Antibody Fv variants against bacterial acyl carrier protein

Bacterial acyl carrier protein is small and strongly acidic, and this site poses a problem of mixed chemistry. Its helices set the carboxylates of glutamate and aspartate among nonpolar side chains and a few lysines, with a short loop alongside. An antibody has to cover the nonpolar surface while giving any charge it buries a partner in place of water.

The target sequence was: MEDKVKSIIAEQLGVDIEQVKPQTSFVDDLGADSLDTVELVMALEEEFGIEIPDEEAEKITTVQDAIDYVAAHKGDE

The starting Fv was: VH: QVQLQESGPGLVKPSQTLSLTCSFSGFSLSTSRVGVGWIRQPSGKGLEWLAHIKYNDRKSYNPSLKSRLTISKDTSKNQVSLKITSVTAADTAVYFCARSGLFRGRLESWGQGTLVTVSS VL: DIQMTQSTSSLSASVGDRVTITCRASQSVYKTLNWYQQKPGKAVKLLIYWASDLQSGVPSRFSGSGSGTDYTLTISSLQQEDFATYFCQQYVRFTWTFGQGTKLEIK

Modelled complex:
């Protein structure tokens, strides 16, 4: 599950997966712009079958945030 | 329901520009979460991806060919075009277009391909 | 670039056989790997994504497995329509490279 989240992040942001560490910030560390972050959220929703409301998406700023959100909600259908 | 069809010149002379068009139905690049990629296969050889364009006009090119490739879309016509400049015999291949979702490398639906031969 | 190697270029089997096709990556691809089927004159078909997830409309006799650098596609009971060339592809890292293919021939 964590490896899948990391792979999604690496593919969507066009970075080496070895740069994708728990504390890594999408904007500050990986150079994501606002379009990149929207598409990342959409990719997580699609691949895990979850919904990420806009207010929750604003809180997902690091790799660990994404992992934690998916882990908490992947059973929601 | 998703269908893609490639069209091209069939025969192109060396040094000319190869122009390919992917016409598709069952999805639109005006709606989110999709893209179209181009892949080629020389006779008896493996697959090589060339370029990809997303619904939001974000483009990706194979770095070894980037200086010769141009991908574009016409959303109103449901078409994606690829141009390859300065062709040689090495560009002889079957050319495919394919639909992706948000993952540009995951090619979910493909056209049947069109053969392009580069010959004098 | 991550190189994808399919060590077997061609193999023969009979209808009903269990067939395994392998793919090795030059570095870990974290299960971010597709399998495709190509038949002459037909559109290429996505079979498996995320190393083991079956694409919609693909028969359940197809399955995928693996991790790290080593991945396999398995056909549990080969059917006549399964003769084709099979390609793996990684999609974790640009440029989404393909293996050179394994041609499956029916005896």
């Amino acid at each position: 599950m964590e490896d899948k989240v990391k792979s999604i992040i690496a593919e969507q942001l066009g970075v080496d997966i070895e740069q994708v560490k728990p504390q890594t910030s999408f904007v500050d560390d990986l150079g994501a712009d606002s379009l990149d972050t929207v598409e990342l959220v959409m990719a997580l929703e699609e691949e895990f079958g979850i919904e990420i409301p806009d207010e929750e998406a604003e809180k997902i700023t690091t790799v660990q945030d994404a992992i934690d959100y998916v882990a908490a909600h992947k059973g929601d259908e | 329901q998703v269908q893609l069809q490639e069209s091209g010149p069939g025969l192109v002379k060396p040094s000319q520009t190869l122009s390919l068009t992917c016409s598709f139905s069952g999805f639109s690049l005006s709606t989110s979460r999709v893209g179209v990629g181009w892949i080629r296969q020389p006779s008896g050889k493996g697959l090589e991806w060339l370029a990809h364009i997303k619904y939001n006009d974000r483009k990706s090119y194979n770095p070894s060919l980037k200086s010769r490739l141009t991908i574009s879309k016409d959303t109103s016509k449901n078409q994606v075009s690829l141009k390859i400049t300065s062709v040689t015999a090495a560009d002889t291949a079957v050319y495919f277009c394919a639909r992706s979702g948000l993952f540009r490398g995951r090619l979910e639906s493909w056209g049947q391909g069109t053969l392009v031969t580069v010959s004098s | 670039d991550i190189q994808m190697t399919q060590s077997t270029s061609s193999l023969s089997a009979s209808v009903g056989d269990r067939v395994t096709i392998t793919c090795r990556a030059s570095q870990s691809v974290y299960k971010t790997l597709n399998w495709y089927q190509q038949k002459p004159g037909k559109a290429v078909k996505l079979l498996i994504y995320w190393a083991s997830d079956l694409q919609s409309g693909v028969p359940s006799r197809f399955s995928g497995s693996g991790s790290g650098t080593d991945y396999t596609l398995t056909i549990s009971s080969l059917q006549q329509e399964d003769f084709a060339t099979y390609f793996c592809q990684q999609y974790v890292r640009f440029t989404w490279t393909f293996g050179q293919g394994t041609k499956l021939e029916i005896k």

All structures and outcomes here were computed predictions, with nothing measured at the bench. Numbering is sequential along each chain and follows no antibody convention. Antibody residues are marked heavy or light, and the template means the best design at the time.

In the starting model, heavy CDR-H3 lay against the target helices, with heavy L102 and F103 packing and heavy R104 and R106 forming salt bridges to target E11 and E47, respectively. Heavy CDR-H2 faced target D33, D36 and E39. Light W50 spanned target K4, S7, I8 and E47, while light CDR-L1 and CDR-L3 gathered around target S7, D16 and I17.

Predicted binding by the heavy L102E mutant trailed that of the template by a wide margin. The leucine, in CDR-H3, had rested on target M42 and A43 and made a backbone hydrogen bond to Q12. With glutamate, the complex could not be placed reliably. In this pose, the mutation probably put a charge on a nonpolar patch flanked by acids.

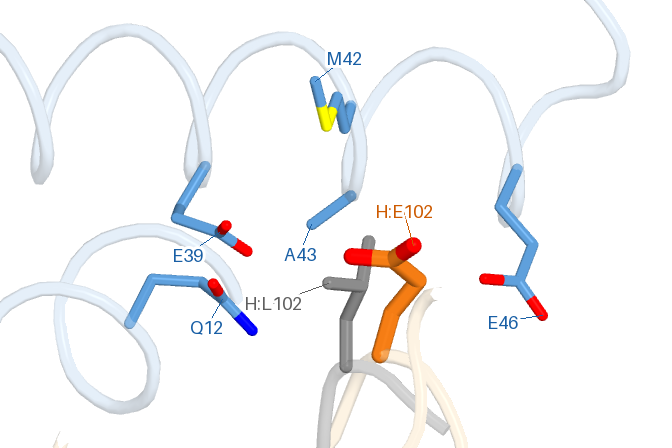
Heavy L102E near target Q12, M42 and A43, with the old side chain gray, the new one orange and target residues blue. These views use one predicted model apiece and draw its polar contacts as dashes; the text follows the consensus of the predictions, so the two can differ.

The next mutant combined heavy L102A with light V92G, and its modelled affinity was lower than the template's. Alanine shortened the side chain that had covered target M42 and A43, while glycine removed the CDR-L3 side chain lying against target S7 and I17. No dependable pose emerged. Lost nonpolar packing was a plausible cause, though the cost could not be divided between the mutations.

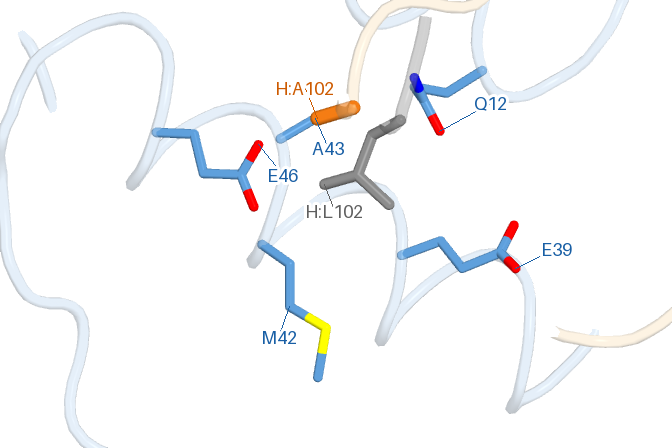
Heavy L102A beside target Q12, M42 and A43.

Heavy L102I registered essentially no predicted change from the template, which was retained. Isoleucine kept the backbone hydrogen bond to target Q12 and the contact with A43, but leaned on E39 in place of M42. Heavy F103 also lost its contact with target E11. A nonpolar side chain of the same size apparently served about equally well despite its different branching.

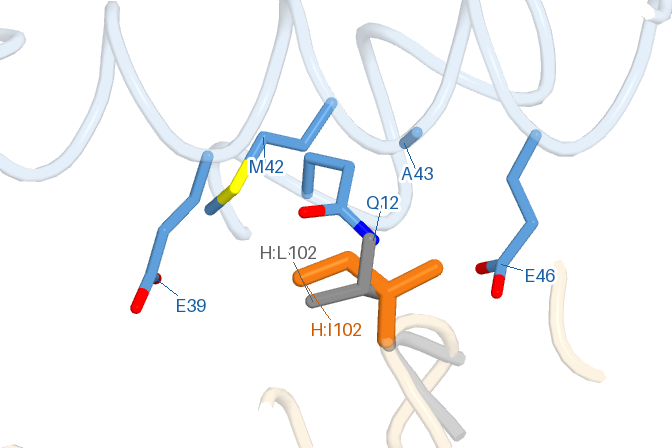
Heavy L102I with target Q12, E39, M42 and A43.

With heavy R104A and light R93N together, the predicted interaction was reinforced, and this mutant became the template. Heavy A104 kept the backbone hydrogen bond to target E11 but gave up the arginine's salt bridge and its bond to the E11 backbone. Light N93 replaced a salt bridge to target D16 with packing and a hydrogen bond, and also bonded to the backbone of target I17.

The pose shifted as well. Heavy R33 gained salt bridges to target E39 and E46 and packed against A43, while heavy K54 and N56 let go of target E39, and heavy N56 also left target L35. The benefit may have come from this reseating, and neither mutation could be credited alone.

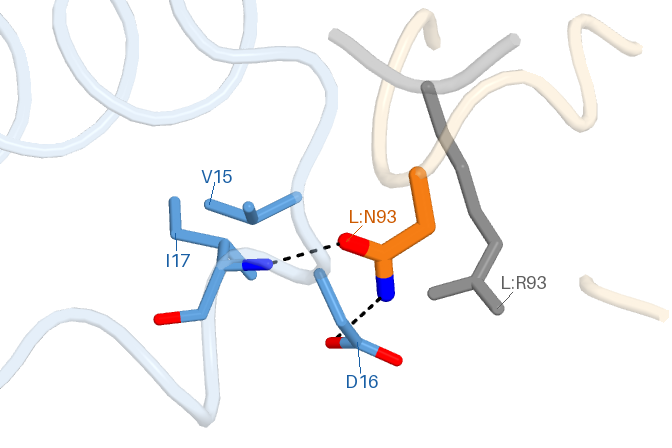
Light R93N alongside target V15, D16 and I17.

The predicted effect of light Y30A was much weaker binding. This CDR-L1 tyrosine had lain against target I17, and the alanine mutant yielded no trustworthy arrangement of the complex. A methyl group presumably could not cover the isoleucine as the broad ring had.

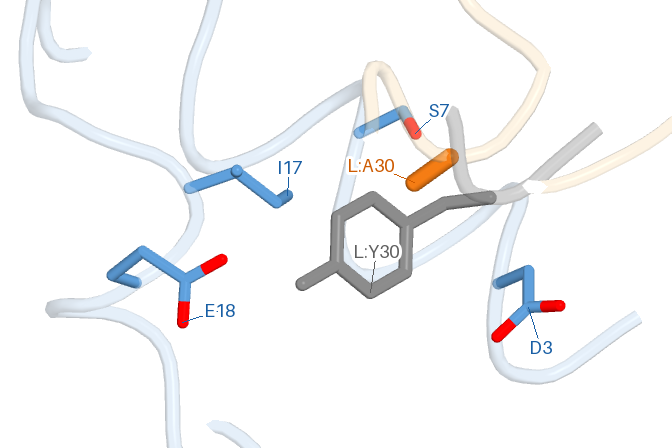
Light Y30A near target D3, S7, I17 and E18.

Computed binding by the mutant carrying heavy R58L and heavy F103Y fell short of the template's. Heavy R58, in CDR-H2, had hydrogen-bonded to the backbone of target Q12, whereas leucine found no lasting partner. Heavy Y103 covered target S7, I8 and E11 as phenylalanine had. Heavy L102 regained its backbone bond to target Q12 but left I8, and heavy R33 lost target E39 and A43. Either the missing arginine or the added hydroxyl could have been responsible.

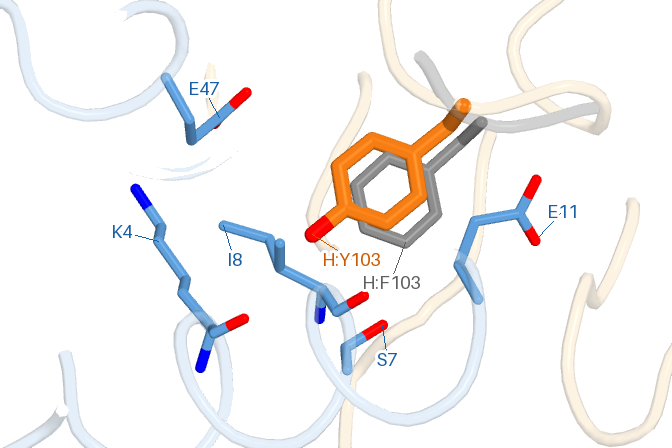
Heavy F103Y against target S7, I8 and E11.

Heavy L102E was then tried on the current template, where it raised the predicted affinity and was carried forward. In the shifted pose, leucine had touched target I8, A43 and E47, and glutamate kept only A43. Light Y91 gained a hydrogen bond to target E11, light W50 gained packing on target I8, and light Y30 reached target D3. Heavy R33 lost target A43 and E46, and light N93 lost its hydrogen bond to target D16.

The same mutation had been very costly in the starting design, so the shifted pose probably made room for the charge. Since glutamate formed no salt bridge of its own, the benefit seemed to come indirectly, through the light chain.

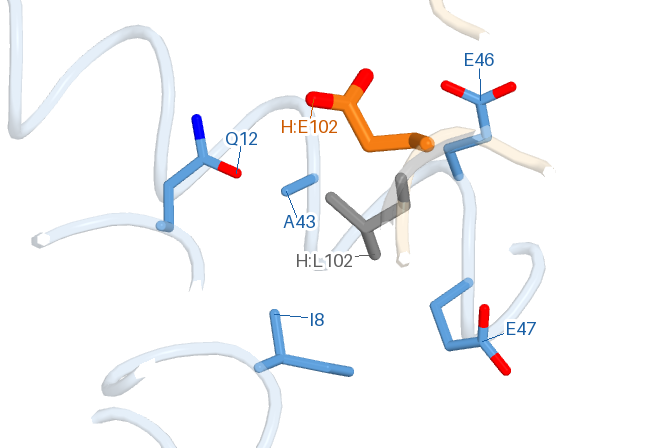
Heavy L102E among target I8, Q12, A43, E46 and E47.

Light Y30V was a predicted regression from the template. Valine still touched target D3 and I17, just as tyrosine had, so the contacts alone did not explain the loss. A small branched side chain may simply have covered less of the same surface.

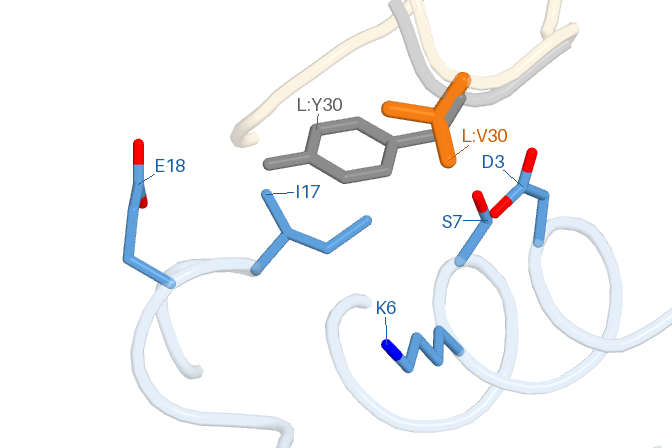
Light Y30V beside target D3, K6 and I17.

With heavy R106K and light F94G, the modelled interaction was severely undermined. Heavy R106 had formed the CDR-H3 salt bridge to target E47, and light F94, in CDR-L3, had lain over target E11 and G14. The mutant had no reliable pose. Glycine removed a ring and may have loosened the loop, but its effect could not be separated from that of the lysine.

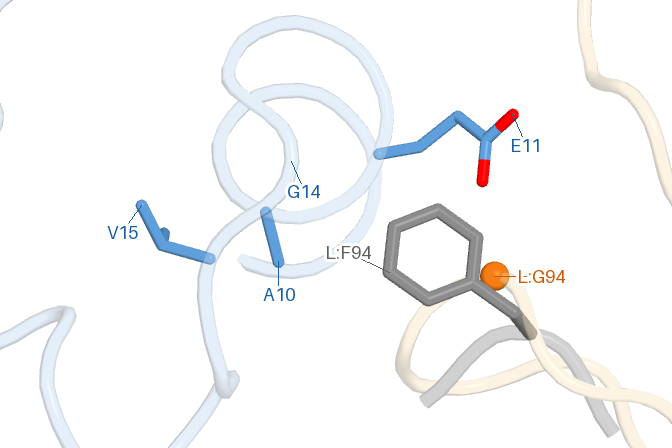
Light F94G near target A10, E11, G14 and V15.

The expected effect of heavy R106K alone was much weaker binding. Although lysine preserved the positive charge that had paired with target E47, the complex could not be modelled with confidence. Arginine's longer reach and flat guanidinium group, well suited to a carboxylate, probably mattered. This mutation was enough for a large loss, leaving the cost of light F94G unknown.

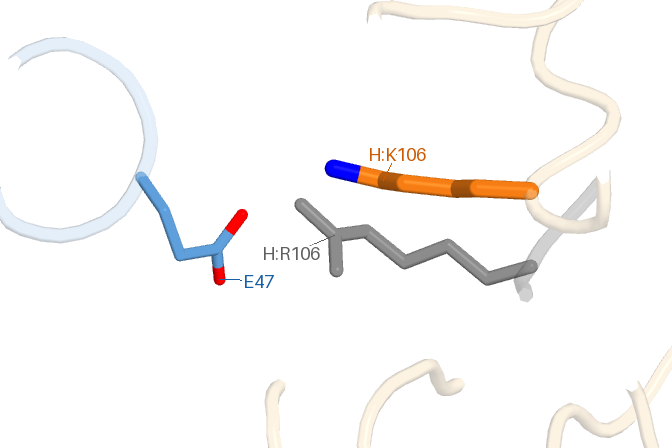
Heavy R106K and target E47.

Predicted binding by the light V92Y mutant lagged far behind the template's. Valine had only grazed target I17, and tyrosine left no credible pose to inspect. So slight a contact hardly accounted for the result, but the ring may have been too large for the space beside the target or within CDR-L3.

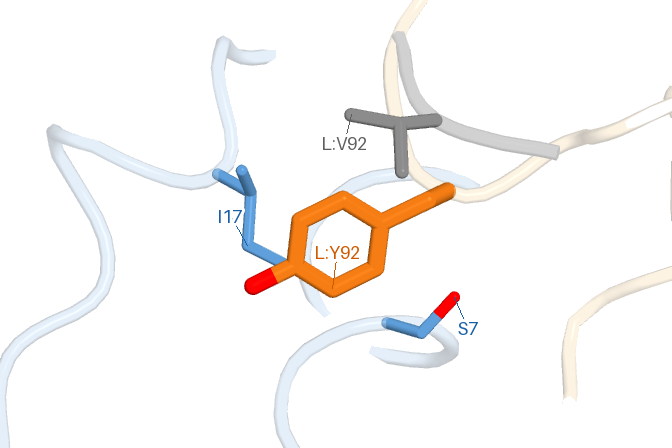
Light V92Y next to target S7 and I17.

Heavy A104N was next paired with heavy R106L, and computed affinity dropped far below the template's. Both the backbone hydrogen bond from heavy A104 to target E11 and the salt bridge from heavy R106 to target E47 disappeared, and neither new residue held a stable contact. Heavy F103 left target S7 and picked up Q12 and A43, while heavy R33 and E102 lost target M42 and A43, respectively. The result fitted a need for the arginine, although the asparagine may have contributed.

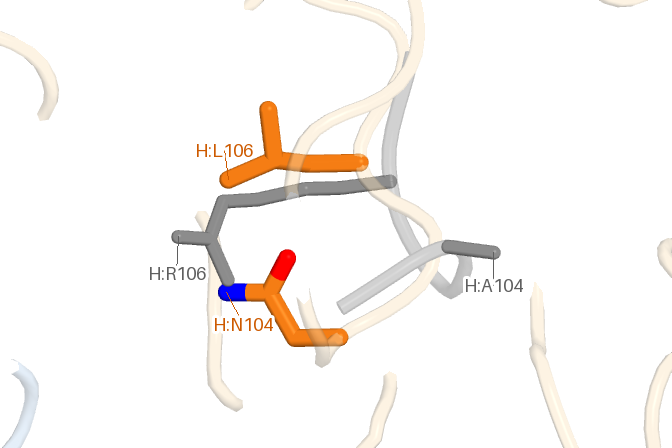
Heavy A104N and R106L, with the old binder laid onto the new pose and no target residue near enough to draw.

Light N93M marked a large predicted step back from the template. Asparagine had packed against target D16 and hydrogen-bonded to E18 and the backbone of I17. The methionine mutant did not settle into a convincing pose. Its longer side chain lacks the amide's hydrogen-bonding groups, which probably made it a poor match for this polar stretch.

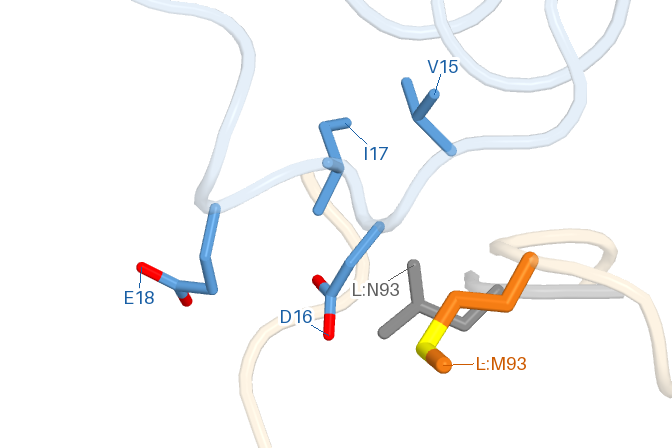
Light N93M alongside target V15, D16, I17 and E18.

Heavy F103M left the predicted strength of the interaction about the same, and the template stayed. Methionine covered target S7, I8 and E11 as the ring had. Heavy K54 and light Y91 lost their contacts with target E11, but heavy E102 gained a hydrogen bond to target Q12, light N93 bonded to the backbone of target V15, and light V92 packed against target I17. These exchanges seemed to balance, suggesting that nonpolar bulk mattered more here than aromaticity.

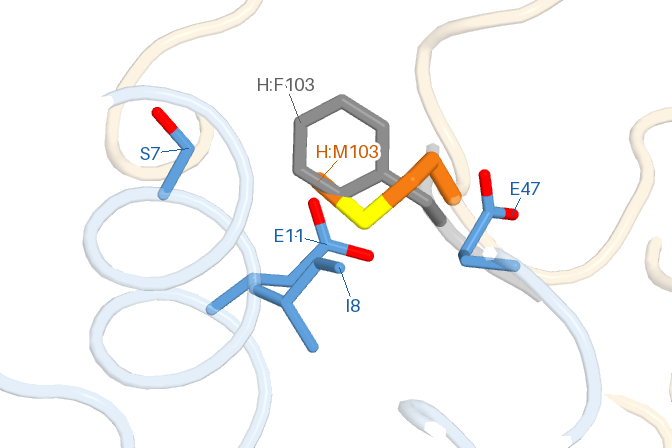
Heavy F103M against target S7, I8, E11 and E47.

The predicted effect of light K31S was stronger binding, and the mutant became the template. Lysine and serine alike only brushed target D3 from this CDR-L1 position, so the contacts did not explain the gain. A shorter, uncharged side chain might have helped the loop seat its neighbour, light Y30, but that remained conjecture.

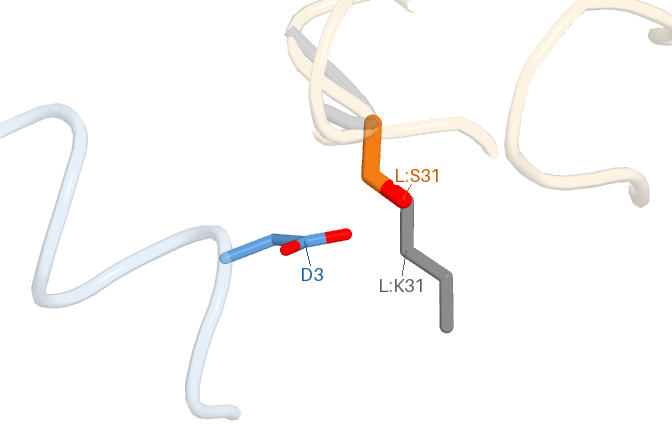
Light K31S near target D3.

Modelled binding by the light W50Y mutant trailed that of the template. The CDR-L2 tryptophan had stretched across target K4, S7, I8 and E47 and hydrogen-bonded to E47. Tyrosine kept only target K4 and S7, directing its hydrogen bond to S7. Heavy R33 and E102 also lost their packing on target M42 and A43, respectively. The larger indole, with its NH donor, appeared better able to bridge the helices.

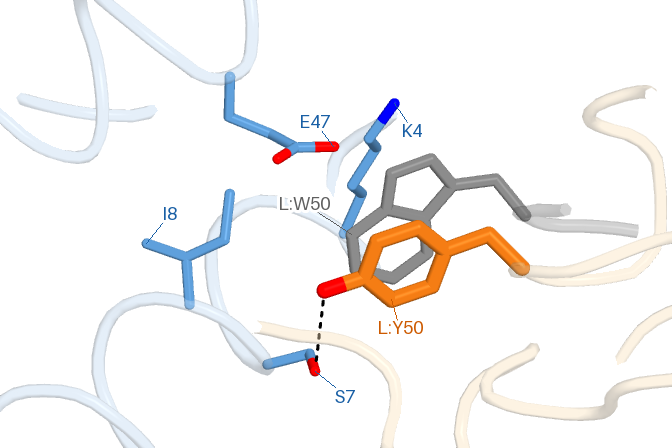
Light W50Y with target K4, S7, I8 and E47.

Another mutant joined heavy R58N to light V92I, and its expected affinity was neither clearly raised nor lowered, so the template was kept. Heavy R58 had by now been bonding to the backbone of target E11, and asparagine made no persistent contact. Light I92 packed against target I17, which valine had only skimmed, and light T32 gained a hydrogen bond to target S7. A loss and a gain may have cancelled, or both may have been minor.

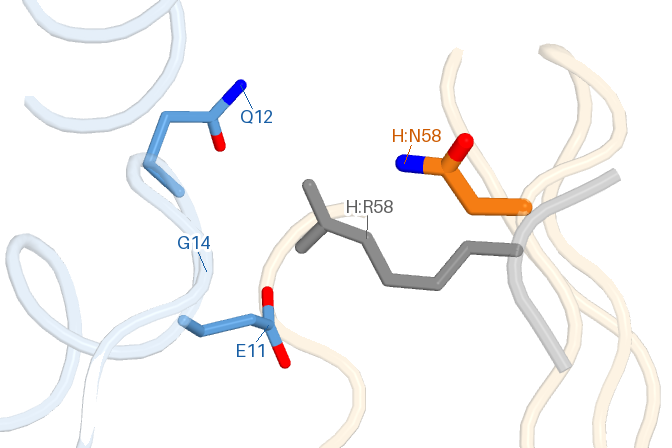
Heavy R58N near target E11, Q12 and G14.

Light Y30R came out as a predicted regression from the template. Arginine kept the packing on target D3 and I17 and added a salt bridge to D3, but it also brought positive charge close to target K6. Repulsion may have offset the new pairing. Together with the alanine and valine mutants, this suggested that the tyrosine ring itself was useful.

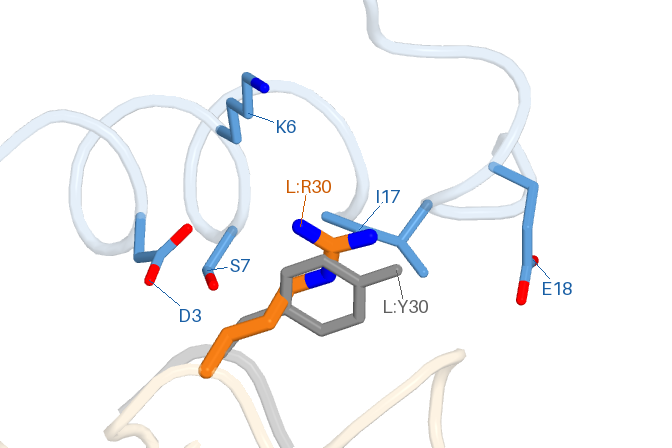
Light Y30R among target D3, K6, S7 and I17.

The best design overall carried heavy L102E and R104A with light K31S and R93N. It was predicted to bind far better than the start, and its interface was modelled with confidence.

Its sequence was: VH: QVQLQESGPGLVKPSQTLSLTCSFSGFSLSTSRVGVGWIRQPSGKGLEWLAHIKYNDRKSYNPSLKSRLTISKDTSKNQVSLKITSVTAADTAVYFCARSGEFAGRLESWGQGTLVTVSS VL: DIQMTQSTSSLSASVGDRVTITCRASQSVYSTLNWYQQKPGKAVKLLIYWASDLQSGVPSRFSGSGSGTDYTLTISSLQQEDFATYFCQQYVNFTWTFGQGTKLEIK

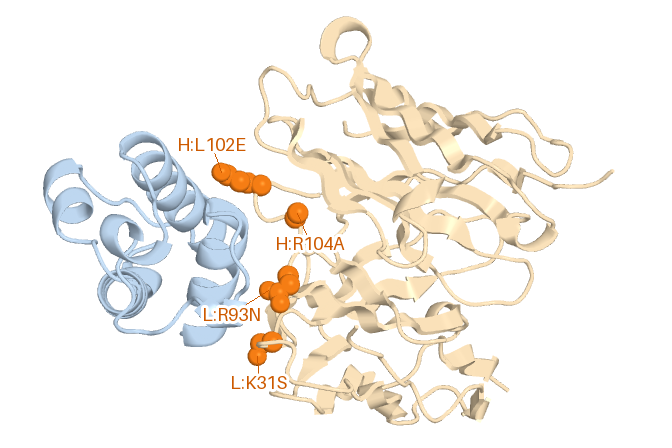
The whole final complex, with the target pale blue, the binder pale orange and side chains that differ from the start as orange spheres.

The predictions favored a binder that covered target S7, I8 and I17 with large side chains and met the surrounding charges with well-placed polar groups. The clearest preferences were for arginine at heavy 106 against target E47, tryptophan at light 50 across the helices, tyrosine at light 30 over target D3 and I17, and asparagine at light 93 along target D16 to E18. Heavy 103 accepted either phenylalanine or methionine. In the best model, heavy K54, R58 and A104 and light Y91 and F94 surrounded target E11, while heavy R33 paired with target E39 and light D53 with target K4, although none of these contributions was isolated.

The predictions also favored serine at light 31 and, in company with light N93, alanine at heavy 104. Heavy 102 depended on context, suiting leucine or isoleucine in the starting pose and glutamate only after the shift. The changes to avoid were shrinking the rings at light 30 and 50, placing arginine at light 30 near target K6, putting tyrosine at light 92 or methionine at light 93, and treating lysine as a substitute for heavy R106.